Client: This site on Transmembrane(S)protein from Candidatus Dojkabacteria is largely polar, with basic side chains among amides and hydroxyls. How does a minibinder compete with water for such a surface?

The target sequence is: MKSHLLYFEIDLPHFQTHKIPATIPIMLDIKEILKSYSLNPKNSIVVGSGILNALDLRESNDIDITVRQTTYNRLSKLPEFKIKKTSGSDILTSDTLEIGTSLAVPNHTYSFKELFENSVVIDQVRYIKLELLLDIKKQWDRDKDKKDIKIIEKYLQSN

The starting binder is: QEELSEENLTEAQFDKLEDEIQAQVDELAEELKKRTGSEGPYSLEELAEAYGRKYGLDPEDFKRRYELYERIVERQR

Predicted complex (target, then binder):
Amino acid sequence: MKSHLLYFEIDLPHFQTHKIPATIPIMLDIKEILKSYSLNPKNSIVVGSGILNALDLRESNDIDITVRQTTYNRLSKLPEFKIKKTSGSDILTSDTLEIGTSLAVPNHTYSFKELFENSVVIDQVRYIKLELLLDIKKQWDRDKDKKDIKIIEKYLQSN
Amino acid sequence: QEELSEENLTEAQFDKLEDEIQAQVDELAEELKKRTGSEGPYSLEELAEAYGRKYGLDPEDFKRRYELYERIVERQR
């Protein structure tokens, strides 16, 4: 009877200062997080705004990745991942990661191969190219995407 | 030219196995997408069935190689 209550006691509401040591004010280290799951440039691609963080254009709060089928199958066996149904394919979710085998956007679903062919490696982590991220954000065109569109366009004009 | 085993794999042999498995899974996933309309993810059983269908080969040959790859990756964690 206590098992379902124990789930929510770990995620205490509101001001939970005990989850994270107060002495560690550092950003998510994408490289180290991916390495801890045996994720590398051959088997994984950061597909969200992580490249903006890698280029020091802005901070990113989440790590969205697309992985090969073999990698997805391996990770799905780990207890910290839960399966979340989406309009595209099923994704694995944890506190820090969202993991799929494709990337669904309003007008297209990008395969791992398509993403890989439009990617770059920065500091041993593979990211989709800014040009592709720009196109994806223009397809979503949410308020938060509009800010990122401007950031990316300014960077691409200067580089 | 015998079947690779975990005890005998060098780093270069593992990289080759990984590249071959990844490329083959990518081809099988594309075939499954065309046939089913689904983006995946696909199970080992679905991939092995697609392997047999696409190449006219024994699905168990694919499964054996795939499972060897998985065991090696899991050991490296």

Consultant: It has to repay the cost of displacing that water with well-placed contacts. All the structures and binding effects we discuss are computed, not measured. We compare each step with the reference, meaning the best design so far.

Client: In the binder's third helix, Glu70 forms a salt bridge with target Lys77. Does Glu70Phe improve binding over the reference?

Consultant: No, predicted binding declines sharply, and no reliable bound arrangement emerges. Phenylalanine cannot pair with lysine's charge, so the lost bridge is a likely cause.

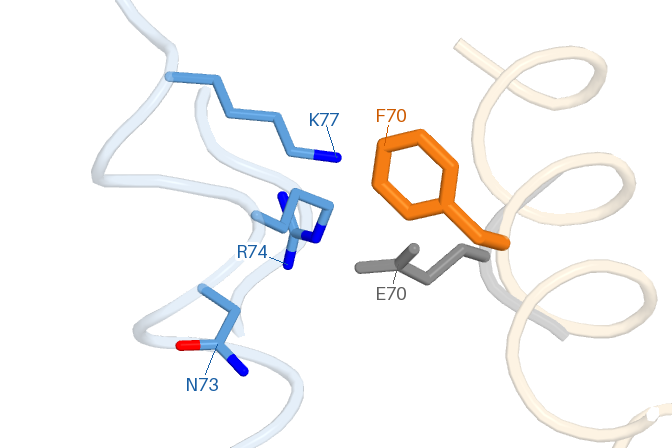
Glu70Phe is shown with the old side chain gray, the new one orange, and target Asn73, Arg74 and Lys77 blue. Dashes in these pictures mark polar contacts in a single prediction; the text goes by what most predictions agree on, which may be fewer bonds.

Client: Suppose Glu70Ser replaces that bridging residue, alongside Glu18Tyr at a first-helix position with no steady target contact. Would the binder lose grip?

Consultant: Yes, its modelled grip loosens greatly, leaving its placement uncertain. Serine is short and neutral, which again suggests the missing bridge, although the tyrosine may contribute.

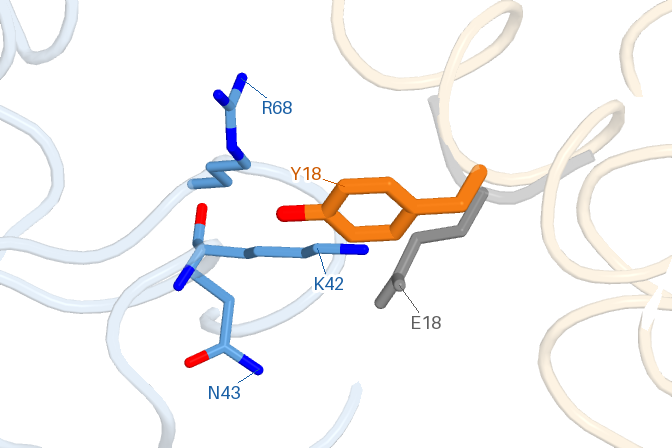
Glu18Tyr is shown with target Lys42, Asn43 and Arg68.

Client: Glu70Gln keeps roughly the shape of the glutamate facing target Lys77. Does it make the association less stable?

Consultant: Yes, far less stable in the prediction, with no convincing docked position. Glutamine has similar reach and can still hydrogen bond, so the negative charge appears to be what matters.

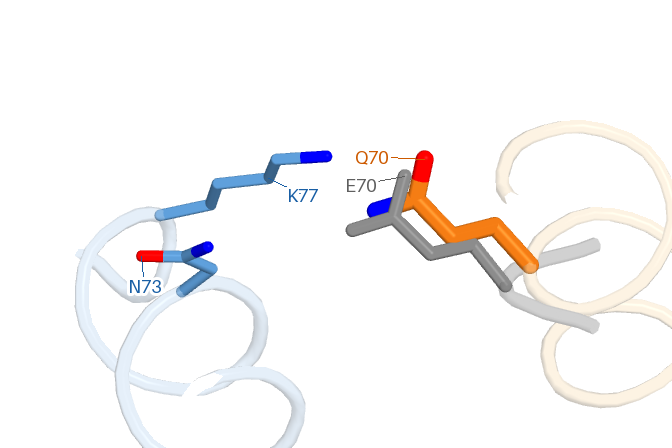
Glu70Gln is shown with target Asn73 and Lys77.

Client: Binder Ile21, in the first helix, grazes target Thr70, while loop residue Glu39 rests against target Thr109. Do Ile21Val and Glu39Gln together weaken or strengthen binding?

Consultant: Neither; predicted binding is about level, so the reference stays. The binder shifts, with Val21 still skimming Thr70 and Gln39 lightly brushing target Gly88 and Ser89. This looks like an exchange of minor contacts.

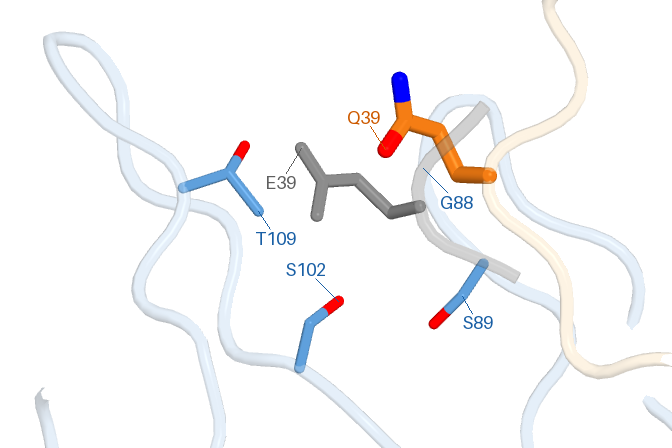
Glu39Gln is shown with target Gly88, Ser89, Ser102 and Thr109.

Client: Take binder Glu18 again, without a steady partner, and Glu39, against target Thr109. Would you expect Glu18Arg with Glu39Phe to loosen the hold?

Consultant: Yes, the computed hold is much looser, and the binder cannot be placed with confidence. Arginine might be repelled by this basic surface, or phenylalanine might fit poorly among polar groups. Their effects can't be separated here.

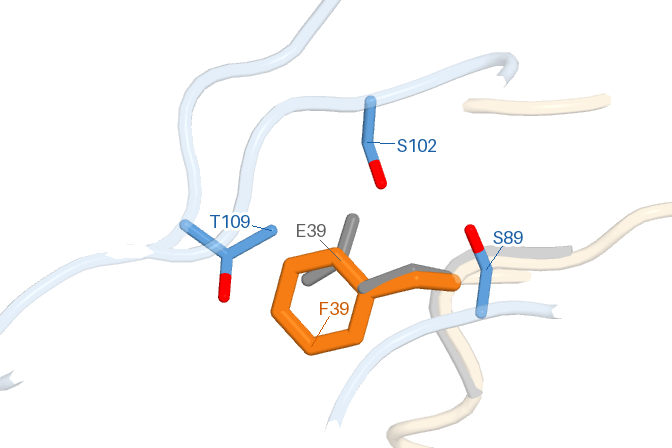
Glu39Phe is shown with target Ser89, Ser102 and Thr109.

Client: Gln22, in the binder's first helix, lies against target Arg68 and hydrogen bonds to target Thr70. With Gln22Glu, would binding get stronger?

Consultant: Yes, it is predicted to get stronger, and Gln22Glu enters the reference. Glu22 gives up the Thr70 bond but stays against Arg68 and forms a salt bridge with it. Binder Tyr42 also gains packing against target Gln69. Adding a complementary charge with almost no change in shape probably explains the benefit.

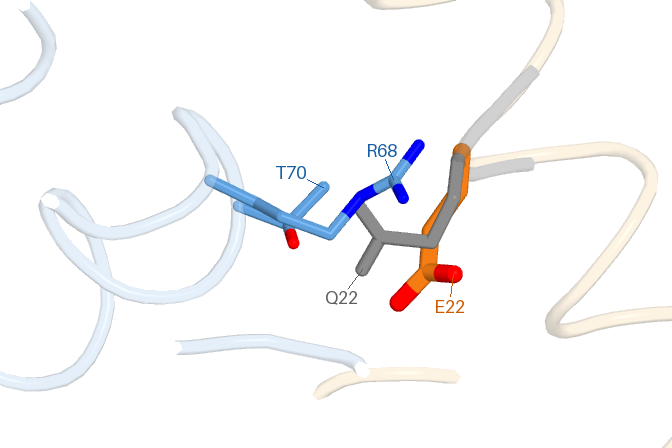
Gln22Glu is shown with target Arg68 and Thr70.

Client: Pro41, in the binder's loop, sits against target Tyr72 and Asp90. Does Pro41Glu improve on the new reference?

Consultant: No, predicted binding is on a par, and proline stays. Glu41 meets target Asn73 and bridges to target Lys77. As the binder shifts, its Asp26 and Ala29 engage target Gln69, and its Lys33 bonds to target Ser102. However, binder Glu39 leaves target Thr109, and binder Tyr42 loses backbone hydrogen bonds to Gln69 and Asn73. The gains and losses seem to cancel.

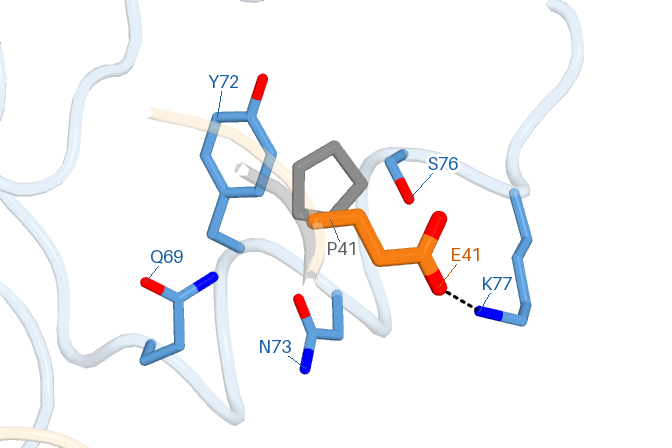
Pro41Glu is shown with target Gln69, Tyr72, Asn73, Ser76 and Lys77.

Client: Val25, in the binder's first helix, nestles against target Gln69 and Thr70. Would a Val25Tyr variant lose grip?

Consultant: Yes, its expected grip is far looser, with no dependable binding geometry. The helices approach closely here, and there is probably too little room for an aromatic ring.

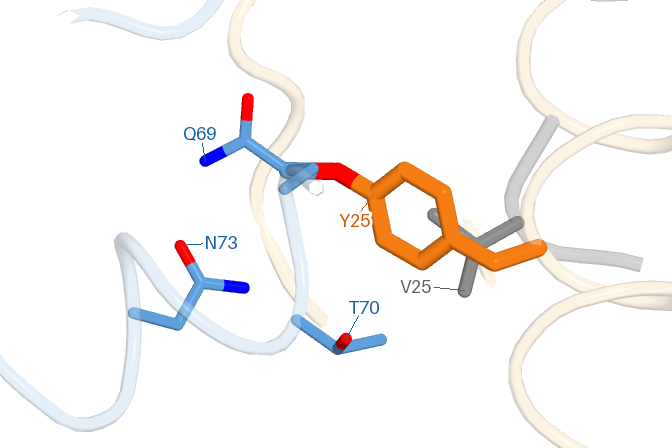
Val25Tyr is shown with target Gln69, Thr70 and Asn73.

Client: Binder Glu22 now lies along target Arg68 and pairs with its charge. Does Glu22Lys destabilize the association?

Consultant: Yes, computed stability falls steeply, and no trustworthy complex emerges. Lysine would put a positive charge beside arginine. The order at this position, glutamate above glutamine above lysine, fits an electrostatic explanation.

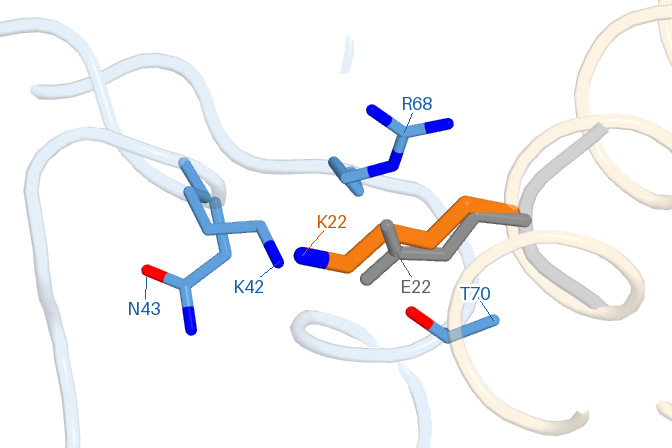
Glu22Lys is shown with target Lys42, Asn43, Arg68 and Thr70.

Client: Asp26, in the binder's first helix, bridges to target Arg68, as binder Glu70 does to target Lys77. Does Asp26Pro with Glu70Gln weaken or strengthen binding?

Consultant: It greatly weakens predicted binding and leaves the docking unresolved. Both bridging charges disappear, and proline may distort the helix. Since Glu70Gln alone is so damaging in the starting design, we can't tell what proline adds.

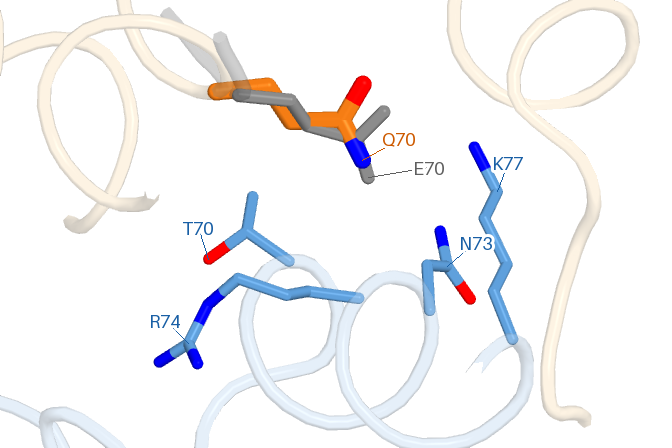
Glu70Gln is shown with target Thr70, Asn73, Arg74 and Lys77.

Client: Back to binder Pro41, against target Tyr72 and Asp90. Would you expect Pro41Arg to loosen the hold?

Consultant: No, the modelled hold tightens, and Pro41Arg joins Gln22Glu in the reference. Arg41 lies against target Tyr72 and Asn73. The binder shifts: its Asp26 bonds to the backbone of target Gln69, its Ala29 meets that same residue, and its Glu39 forms a backbone-to-backbone hydrogen bond with target Gly88. Glu39 leaves target Thr109, and binder Tyr42 loses its backbone bonds to Gln69 and Asn73.

Much of this also happens with glutamate, so the advantage may lie in the retained Tyr72 packing or the Gly88 bond. Charge pairing with target Lys77 would favor glutamate, so it can't be the explanation.

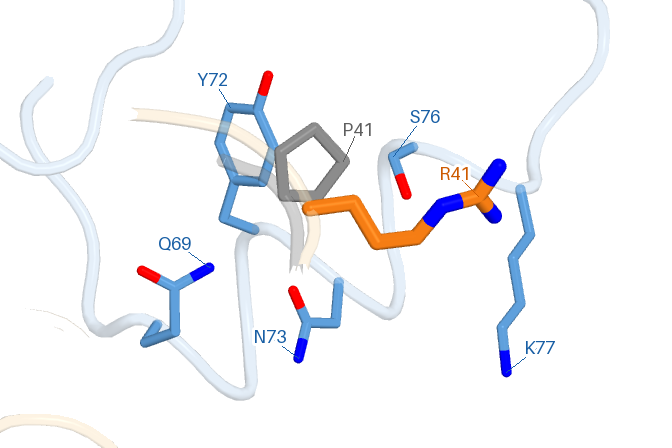
Pro41Arg is shown with target Gln69, Tyr72, Asn73, Ser76 and Lys77.

Client: Binder Val25 presses against target Gln69 and Thr70, while Leu57, in a binder loop, has no steady target contact. With Val25Ala and Leu57Lys, would binding get stronger?

Consultant: Yes, much stronger by prediction, and both substitutions are carried forward. Ala25 only grazes those two residues, and Lys57 has no regular partner. Elsewhere, binder Tyr42 regains its backbone bond to target Asn73 and binder Tyr66 settles against target Thr70, though binder Arg41 nears the like charge of target Lys77. A smaller residue at 25 may let the helices seat better, but neither substitution is tested alone, so the credit remains open.

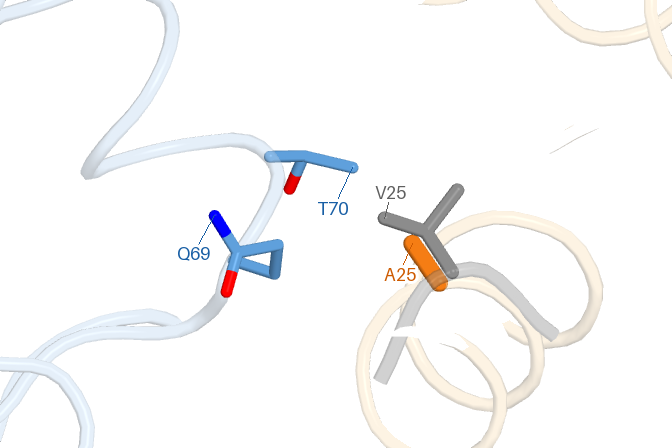
Val25Ala is shown with target Gln69 and Thr70.

Client: Binder Asp26 now rests on target Arg68, bridges to it, and bonds to the backbone of target Gln69. Does Asp26Tyr improve on this reference?

Consultant: No, predicted binding drops a long way, without a credible bound position. Tyrosine lacks the charge and is probably too bulky to reproduce aspartate's compact network.

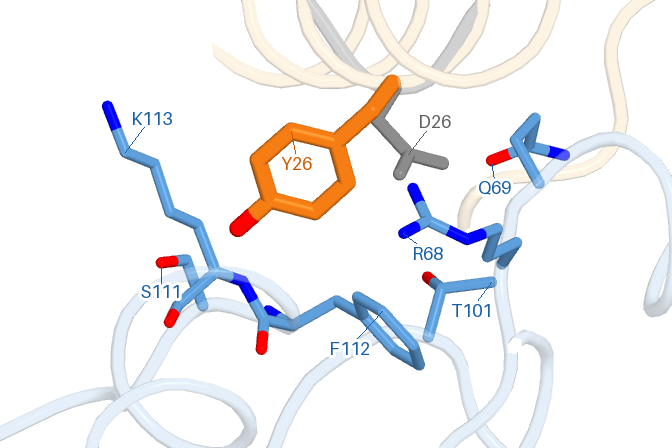
Asp26Tyr is shown with target Arg68, Gln69, Thr101, Ser111, Phe112 and Lys113.

Client: Binder Glu22 pairs with target Arg68, and binder Ala25 skims target Gln69 and Thr70. Would Glu22Asp with Ala25Asn cost grip?

Consultant: Yes, the computed grip loosens greatly. Yet Asp22 keeps the Arg68 contacts and adds a hydrogen bond to Thr70, while Asn25 touches Thr70 and bonds to target Asn73. The losses lie elsewhere: binder Ser38, Tyr42 and Tyr66 give up contacts with target Gly88, Asn73 and Thr70, respectively. A shorter acid, a larger residue at 25, or both may unseat the wider interface despite the new local bonds.

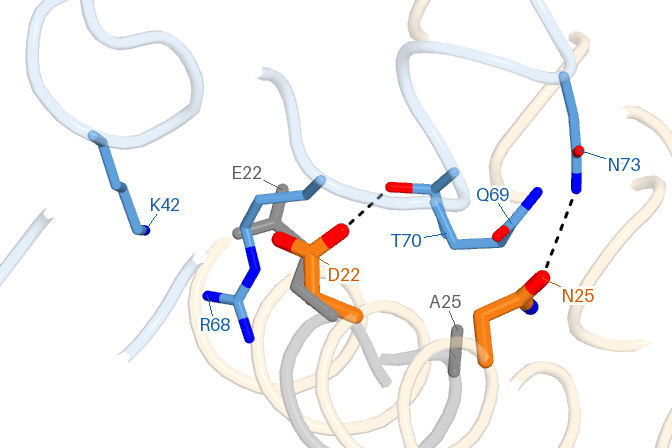
Glu22Asp and Ala25Asn are shown with target Lys42, Arg68, Gln69, Thr70 and Asn73.

Client: Ala29, in the binder's first helix, leans on target Gln69. Does Ala29Gly make the association less stable?

Consultant: No, predicted stability is about the same, and alanine stays. Gly29 hardly reaches Gln69 and binder Ser38 leaves target Gly88, but binder Lys33 gains a hydrogen bond to target Ser102. The methyl group seems dispensable.

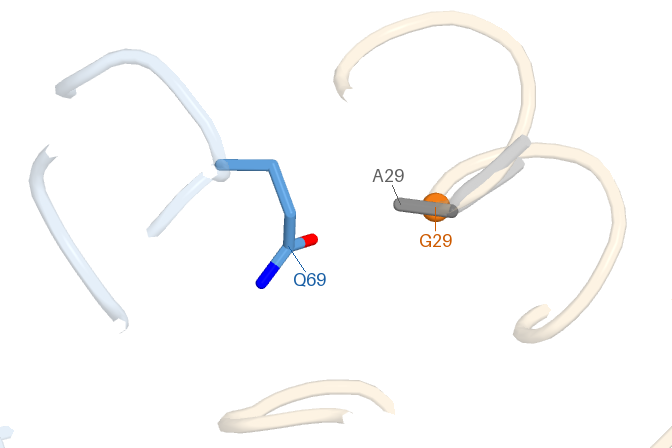
Ala29Gly is shown with target Gln69.

Client: Glu31, in the same binder helix, makes no lasting contact with the target. Does Glu31Asp weaken or strengthen binding?

Consultant: Neither; modelled binding is steady, and the reference stands. Asp31 also lacks a partner, so shortening this acid presumably changes little at the interface.

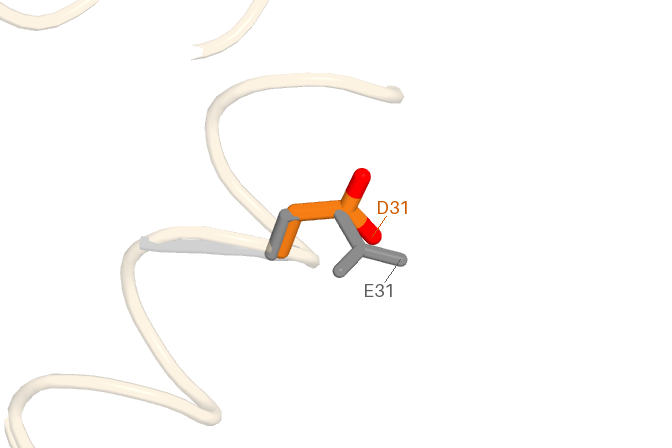
Glu31Asp is shown with no target residue near enough to draw.

Client: Ala23, also in that helix, just brushes target Arg68. Would you expect Ala23Gln to loosen the hold?

Consultant: No, the expected hold is essentially unchanged, and the substitution isn't kept. Gln23 likewise only brushes Arg68, suggesting that its extra length goes toward solvent.

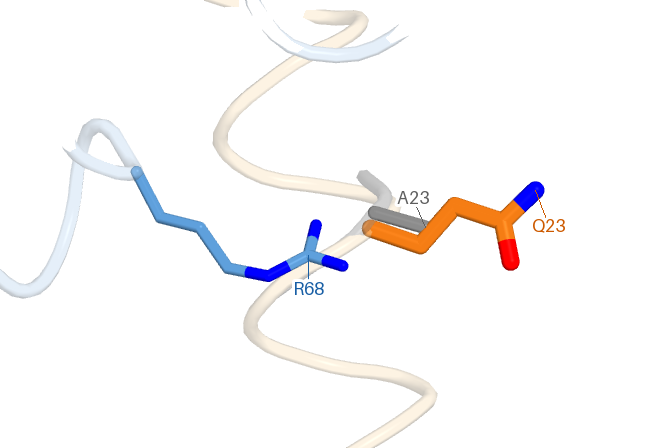
Ala23Gln is shown with target Arg68.

Client: Which design comes out best overall?

Consultant: The one carrying Gln22Glu, Val25Ala, Pro41Arg and Leu57Lys. It is predicted to bind far better than the start, with a confidently modelled interface.

Its sequence is: QEELSEENLTEAQFDKLEDEIEAQADELAEELKKRTGSEGRYSLEELAEAYGRKYGKDPEDFKRRYELYERIVERQR

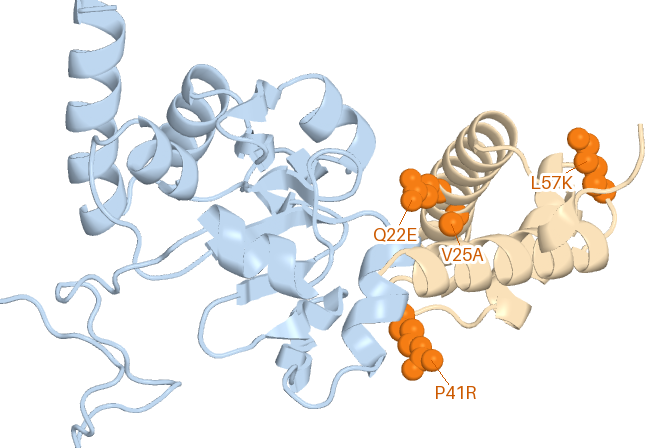
The whole final complex is shown with the target pale blue, the binder pale orange, and the side chains that differ from the start as orange spheres.

Client: So what does this target want from a binder?

Consultant: The predictions favor acids facing its basic residues, especially binder Glu22 and Asp26 around target Arg68. Binder Glu18 and Asp19 also bridge to target Lys42 in the final model, though neither is tested alone. Binder Glu70 is favored too, with a caveat: its bridge to target Lys77 belongs to the earlier designs and isn't among the final contacts.

Against target Gln69 and Thr70, a small side chain at binder position 25 seems preferred, with binder Tyr66 and Tyr69 resting on Thr70. Alanine's apparent benefit comes only in company with Lys57. In the binder's loop, the predictions favor arginine at 41, lying along target Tyr72 and Asn73, while residues 39, 40 and 42 supply backbone hydrogen bonds. Binder positions 21, 23, 29 and 31 tolerate the modest changes tried.

The predictions argue against a positive charge at binder position 22, an aromatic ring at 25 or 26, a neutral residue at 70, and extra local hydrogen bonds gained at the expense of the wider fit.